# A nanobody on a carrier domain

The starting design is a 117-residue nanobody that sits against a helical face and neighbouring loop of its target, a carrier domain-containing protein from Planctomycetota.

Starting design: DVQLVESGGGVVQPGGSLRLSCVASGYVSSIILIGWYRQAPGKEREKVAHITSGGSTKYADSAKGRFTISRDESKNTVYLQMNSLRPEDTAAYYCRALRSDTLISYWGQGTLVTVSS

Target: MSNQVIDASTILSWLQNRISQELGCTVDEVDFDQPLDLLGLDSVSLLWIAGELAEWLKIEITTSMVFEDTSLPVLSQKTYALYVASNSAT

Backbone model:
């Protein structure tokens, strides 16, 4: 009964933690407001992480969505929009 | 539509070596990444290593210098060579494949590695 509400901030936190683990640092050591390509994370690792995100939320994330001109907050908002659409449609 | 079967797990003494195999079958042409995850009892699943279709590799910090990921395209098989094994490497090891376009993950059933004297 106590369902956890997933929103854009929950997705952002998940992404921040997961990316920090991939970089081998703490969340506080990364400026997540800068563009994704400036975080030091290569594009292959980003796709790997996006696949985990898609699996967690049971949504479809495409390669093109990941590589749009984006920052982590923007990606989180786009991901949340897909999550809401997939759950409200059925 | 993609099946992954892991093998090569077992019991080994500290300092020993094991080679894990992951055989992929089915619709493998769209797979862009294959890699290994592990999950120790009571811990979260963690990435160990991956290899791209182009042959590029990346390792988690815990695996660097000790583990090597490689593949044999003729057999659709990815290997994880594990050397200098430690008790903390004890875990179930899972193969994961990531498909392009729509990012879909496929998982094997896992193979158990136990490092104990």
């Amino acid at each position: 009964m106590s369902n956890q509400v997933i929103d854009a901030s929950t997705i952002l936190s998940w992404l921040q933690n997961r990316i920090s683990q991939e970089l081998g640092c703490t969340v506080d050591e990364v400026d997540f407001d800068q563009p994704l390509d400036l975080l030091g994370l290569d594009s292959v690792s980003l796709l790997w992480i996006a696949g985990e995100l898609a699996e967690w939320l049971k949504i479809e994330i495409t390669t093109s969505m990941v590589f749009e001109d984006t920052s982590l907050p923007v990606l989180s908002q786009k991901t949340y929009a897909l999550y809401v659409a997939s759950n409200s449609a059925t | 539509d993609v099946q992954l079967v892991e093998s090569g797990g077992g019991v080994v003494q500290p300092g020993g070596s094991l080679r894990l195999s992951c055989v992929a079958s089915g619709y493998v042409s769209s797979i862009i990444l294959i890699g290994w995850y592990r999950q120790a009892p009571g811990k979260e699943r963690e990435k160990v290593a991956h290899i791209t279709s182009g042959g590029s590799t990346k390792y988690a910090d815990s695996a660097k210098g000790r583990f090597t990921i490689s593949r044999d395209e003729s057999k659709n098989t990815v290997y994880l060579q594990m050397n200098s094994l430690r008790p903390e490497d004890t875990a179930a090891y899972y193969c994961r494949a990531l498909r392009s376009d729509t990012l879909i993950s496929y998982w094997g059933q896992g193979t158990l590695v136990t490092v104990s004297s």

Numbering runs sequentially along each chain, without an antibody numbering scheme. The binder's L33, Y37, H50, R96 and L98 surround target W48, while its CDR3 pairs backbone to backbone with target I61 and T63. Binder K47 and K58 form salt bridges with target E22.

All structures and outcomes here are computed predictions, not measurements. Each step mutates the binder and is compared with the parent, the best design so far.

## CDR3 and the target loop

### Step 1

Problem: Binder D101 hydrogen-bonds to target T63 through its backbone. Predict the outcome of D101E on complex formation.

Solution: Complex formation is predicted to be favoured, and D101E is carried forward. E101 keeps those bonds and adds one to target S64, probably thanks to its longer reach. Binder L103 also gains contact with target G51.

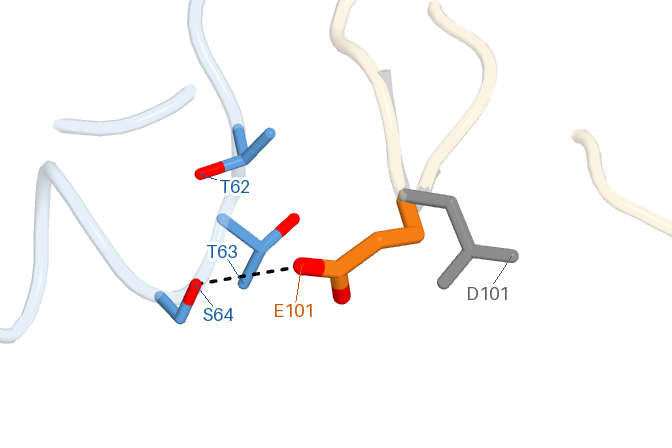
D101E beside target T62, T63 and S64, with the old side chain gray, the new one orange and the target blue. Dashes in these pictures mark polar contacts in a single prediction; only those that persist from model to model count as bonds in the text.

### Step 2

Problem: Binder T102 rests against target E60. Is T102I harmful or helpful to the complex?

Solution: Neither; it is predicted to be roughly neutral, and the parent stays. Isoleucine makes the same contact, suggesting that the threonine hydroxyl matters little.

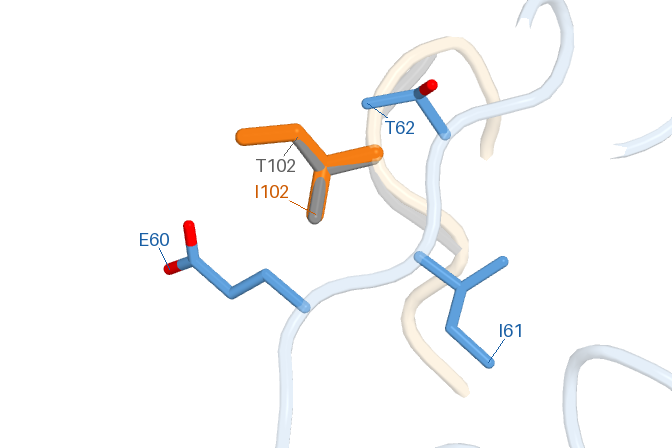
T102I beside target E60, I61 and T62.

## Around target W48

### Step 3

Problem: Binder G35, in CDR1, only grazes target W48. In what direction, if any, would G35F move binding?

Solution: Sharply downward, by prediction, so the parent stays. No reliable pose emerges. A large ring in place of glycine may disturb the arrangement around the tryptophan.

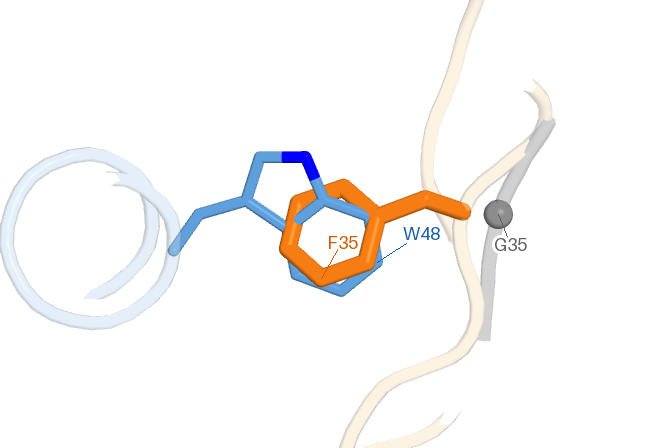
G35F laid onto the parent's pose, with target W48.

### Step 4

Problem: Binder G35 grazes target W48, G54 has no lasting target contact, and S105 skims target G51 and E55. What is the effect of G35F+G54A+S105F on binding?

Solution: Positive, in the model, and this becomes the parent. F35 meets target W48, F105 covers target W48, G51 and E52, and A54 remains out of contact. Binder R96 gains a salt bridge to target E55, while Y37 loses its contacts with target W48 and E52. Since G35F alone fared badly, the rings may work together, though no single mutation can take the credit.

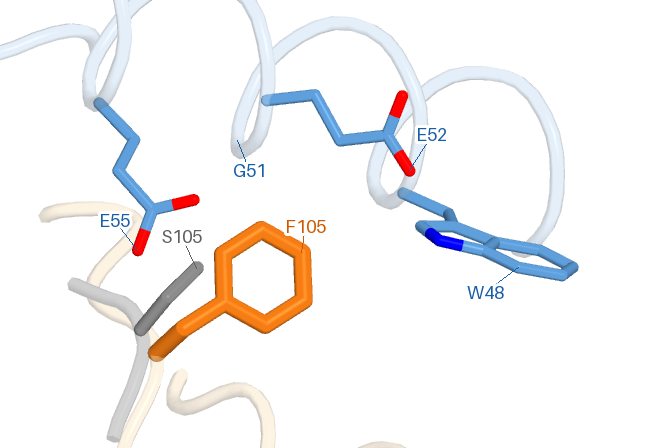
S105F with target W48, G51, E52 and E55.

### Step 5

Problem: Binder L33 touches target V44 and W48, and T52 touches V44. Binder L103 nestles among target L47, A50, G51, I61 and T62, its backbone bonded to I61. Predict the outcome of L33Q+T52I+L103F.

Solution: Complex formation is predicted to be strongly disfavoured, with no dependable pose, and the parent stays. A polar group on a greasy patch or a ring in a tight space could be responsible; this step cannot separate them.

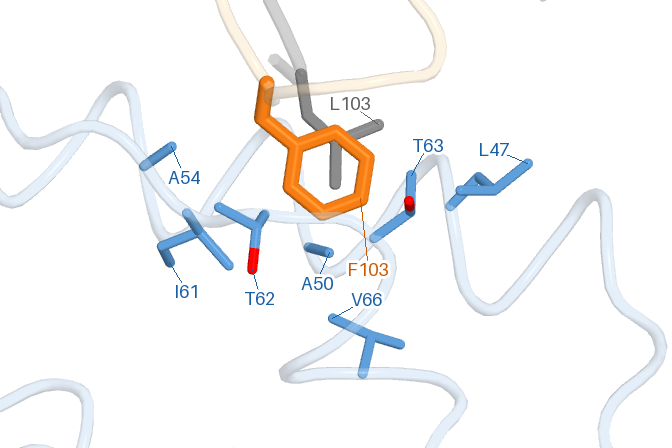
L103F among target L47, A50, I61 and neighbouring residues.

### Step 6

Problem: Binder L98, in CDR3, leans on target W48. Is L98P harmful or helpful?

Solution: Very harmful, by prediction, and it is dropped. The model cannot place the binder with confidence. Proline shortens the side chain and constrains the backbone, which may reshape CDR3.

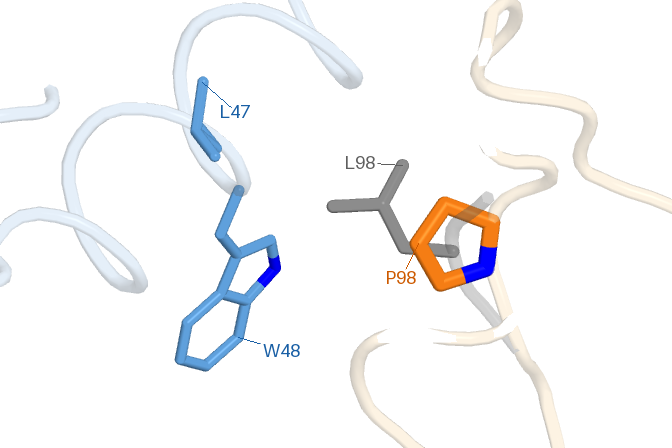
L98P laid onto the parent's pose, with target L47 and W48.

### Step 7

Problem: Binder F35 lies against target W48. Which way, if any, would F35Y move binding?

Solution: Downward, in the model, so F35 stays. Y35 still meets the tryptophan, and binder Y37 and R96 join it. Binder K47, however, leaves it and approaches target R18, a like charge. Accommodating the hydroxyl may force this rearrangement.

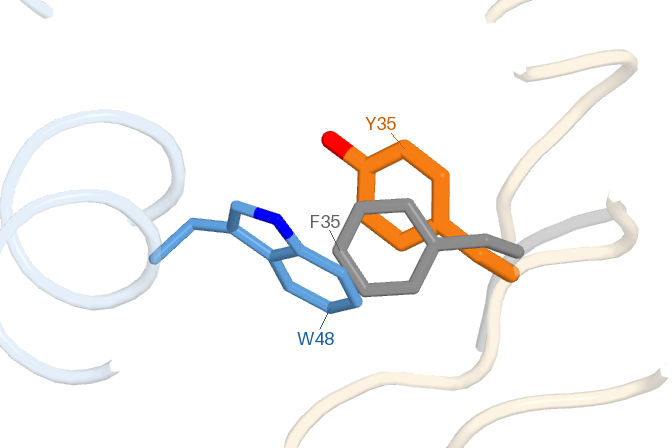
F35Y beside target W48.

## The helical face and its loop edge

### Step 8

Problem: Binder L103 sits between target L47, A50 and G51 on the helix and I61 and T62 on the loop. What is the effect of L103F on binding?

Solution: Negative, and heavily so in the prediction; the parent stays. No reliable pose remains. The space probably fits leucine but not a rigid ring, and this mutation alone could account for step 5.

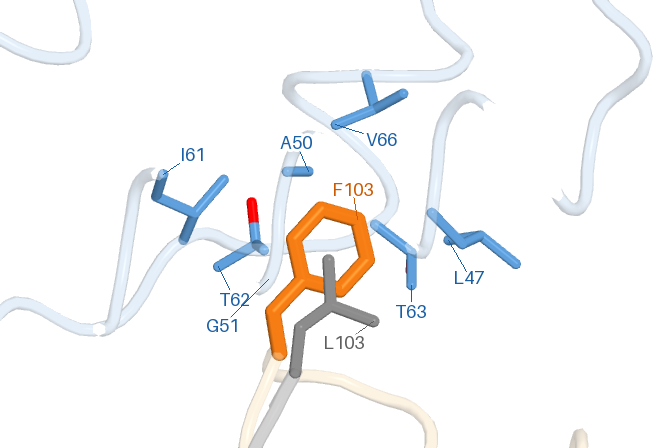
L103F among target L47, A50, G51 and I61.

### Step 9

Problem: Binder F35 touches target W48, E101 bonds through its backbone to target T63, and L103 lies between target L47 and I61. Predict the outcome of F35V+E101D+L103V.

Solution: Complex formation is predicted to be strongly disfavoured, the pose is uncertain, and the parent stays. Every side chain shrinks. Aspartate was tolerated in the starting design, so gaps left by the valines are the likelier cause.

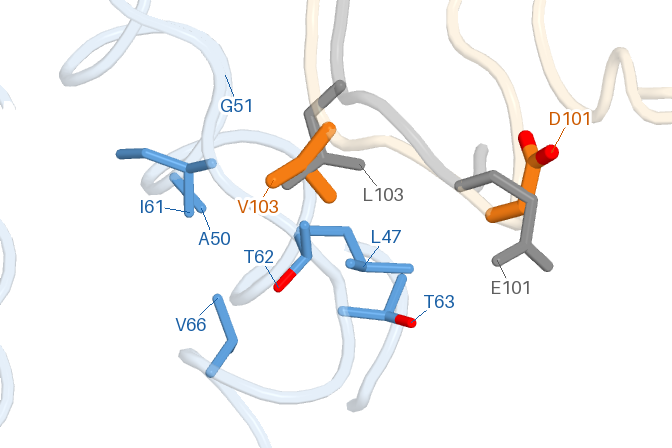
L103V and E101D near target L47, I61 and T63.

### Step 10

Problem: Binder L33 contacts target V44 and W48. Is L33F harmful or helpful?

Solution: Very harmful, by prediction, and it is dropped. Yet F33 keeps those contacts and adds target L47, while binder Y37 and R96 reach target W48 and F105 reaches target E55. The contacts do not explain the loss, and more contact need not mean a better fit.

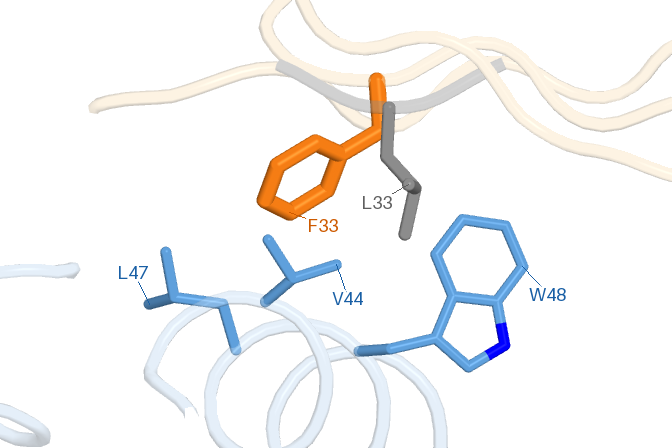
L33F with target V44, L47 and W48.

### Step 11

Problem: Binder S100 just brushes target T63. Which way, if any, would S100D move binding?

Solution: Steeply downward, in the model, with no trustworthy pose, so S100 stays. A new negative charge beside binder E101, facing an acidic target, may be unwelcome, or aspartate may alter the loop's turn.

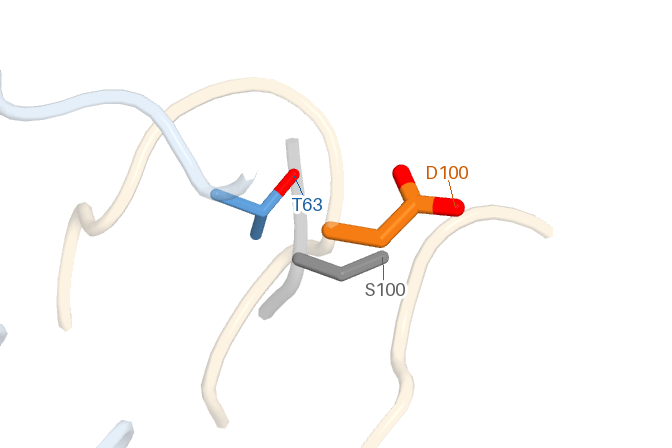
S100D near target T63.

### Step 12

Problem: Binder L33 rests on target V44 and W48. What is the effect of L33M on binding?

Solution: Positive, by prediction, and L33M is carried forward. M33 touches the same residues, binder K58 regains its salt bridge with target E22, and F105 extends to target E55. Flexible methionine may settle into this patch more easily than branched leucine or rigid phenylalanine.

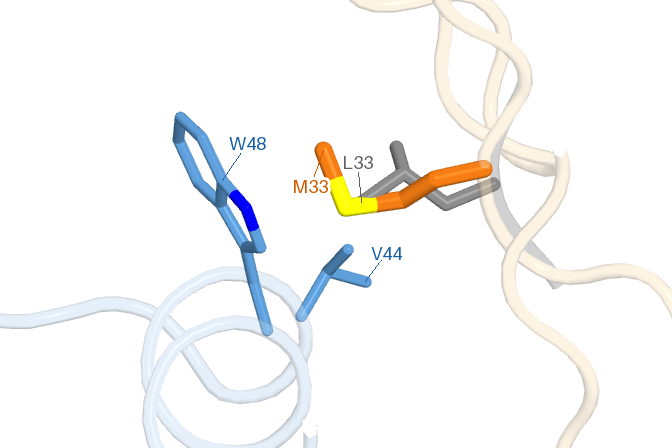
L33M with target V44 and W48.

### Step 13

Problem: Binder F105 spans target W48, G51, E52 and E55. Predict the outcome of F105S.

Solution: Complex formation is predicted to be strongly disfavoured, with no reliable pose, and the parent stays. Target G51 has no side chain, leaving a flat spot that a ring can cover and serine probably cannot. As in step 3, F35 fares badly without F105.

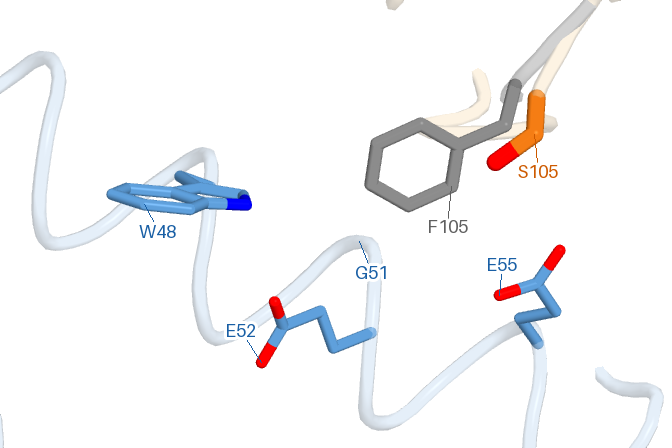
F105S laid onto the parent's pose, with target W48, G51, E52 and E55.

### Step 14

Problem: Binder T52 touches target V44, L103 lies between target L47 and I61, and F105 covers the helix around target G51. Is T52M+L103H+F105L harmful or helpful?

Solution: Very harmful, in the model, and the set is dropped. The binder's placement becomes uncertain. A polar ring at 103 and a lost ring at 105 are plausible causes, but neither is isolated.

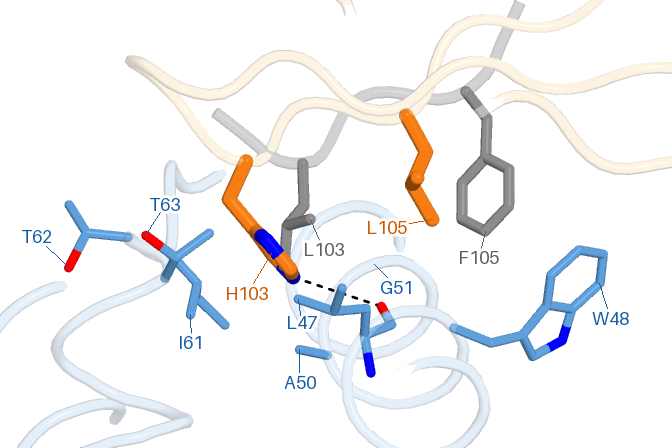
L103H and F105L near target L47, W48, G51 and I61.

## Near target V44 and L47

### Step 15

Problem: Binder I32, in CDR1, touches target L47. Which way, if any, would I32E move binding?

Solution: Downward, by prediction, so I32 stays. E32 keeps the contact, but a carboxylate is probably a poor partner for leucine, which cannot replace its bonds to water.

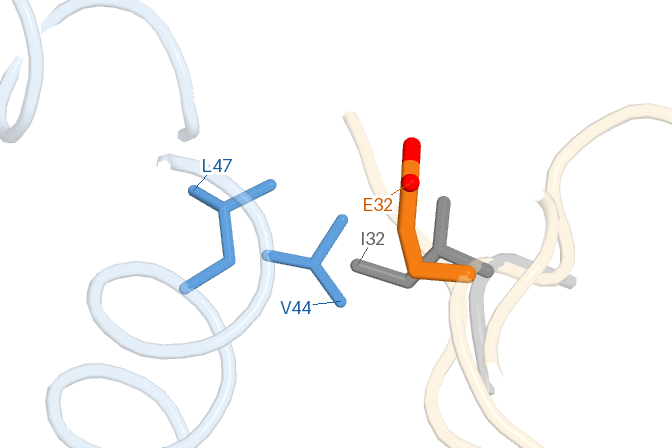
I32E near target V44 and L47.

### Step 16

Problem: Binder T52, in CDR2, lies against target V44. What is the effect of T52I on binding?

Solution: Neutral, in the model, and the parent stays. I52 keeps the contact, suggesting that either branched side chain serves.

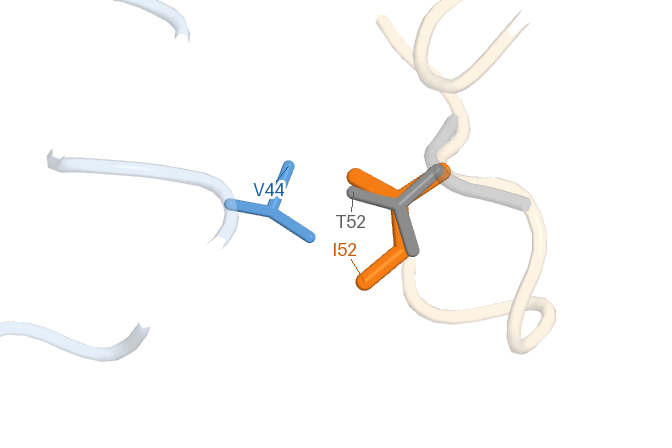
T52I beside target V44.

## From CDR1 across CDR3

### Step 17

Problem: Binder I32 touches target L47, T102 touches target E60, and L103 sits among target L47, A50, G51 and I61. Predict the outcome of I32V+T102Y+L103W.

Solution: Complex formation is predicted to be strongly disfavoured, no dependable pose emerges, and the parent stays. Tryptophan is the main suspect, being larger than the phenylalanine of step 8, though the other mutations may contribute.

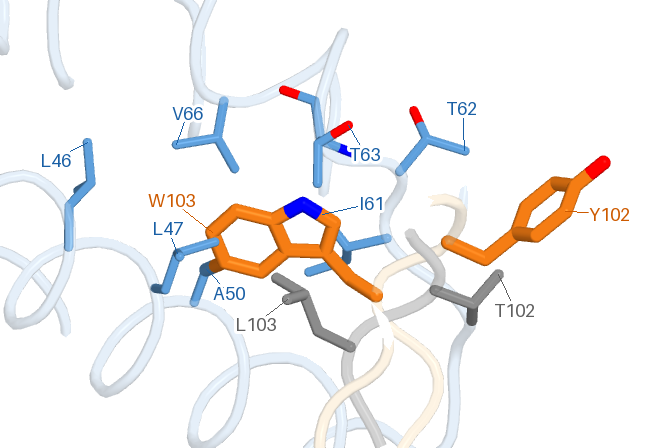
L103W and T102Y near target L47, A50, I61 and T62.

### Step 18

Problem: Binder F35 touches target W48, S100 brushes target T63, and F105 spans target W48, G51, E52 and E55. Is F35G+S100G+F105S harmful or helpful?

Solution: Very harmful, by prediction, and the set is dropped. A pose survives, but G35 and S105 only skim the target and G100 has no lasting contact. Binder I32 loses target L47, and L103 loses target G51. New contacts from binder M33 to target L47, Y37 to target E52 and K47 to target E22 apparently cannot make up for the missing rings.

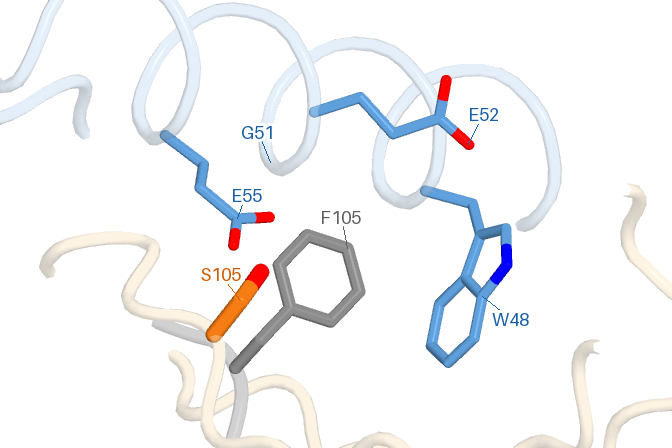
F105S with target W48, G51, E52 and E55.

## What this target wants

The best design comes from step 12 and carries L33M+G35F+G54A+D101E+S105F. It is predicted to bind far better than the start, with a confidently modelled interface.

Final design: DVQLVESGGGVVQPGGSLRLSCVASGYVSSIIMIFWYRQAPGKEREKVAHITSAGSTKYADSAKGRFTISRDESKNTVYLQMNSLRPEDTAAYYCRALRSETLIFYWGQGTLVTVSS

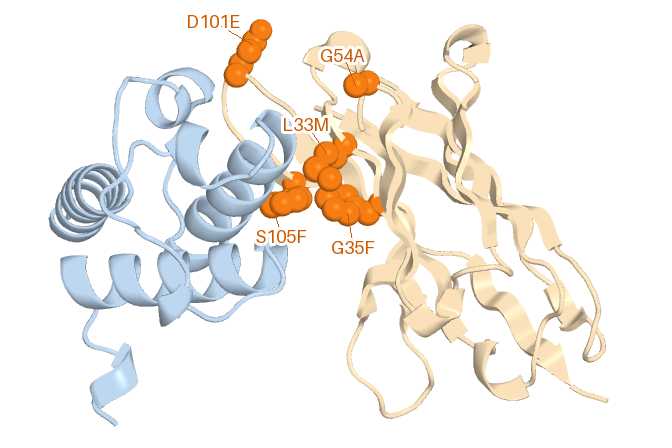
The final complex, with the target pale blue, the binder pale orange and the side chains that differ from the start as orange spheres.

The predictions favour a close, largely hydrophobic fit around target W48, supplied by binder M33, F35, L98 and F105 with help from K47 and H50. They favour phenylalanines at 35 and 105 together, flexible methionine at 33, and a nonpolar residue at 32 against target L47.

At the target loop, they favour leucine at binder 103 and backbone pairing with target I61 and T63. Glutamate is preferred to aspartate at 101, although its bond to target S64 does not persist in the final model. Binder K58 and R96 offer positive charge to target E22 and E55, while positions 52 and 102 accept threonine or isoleucine.

The predictions argue against phenylalanine at binder 33 or 103, tyrosine at 35, proline at 98, acids at 32 or 100, and F35 without F105. Every variant that replaces L103 is predicted to bind far worse, though only phenylalanine is tested alone.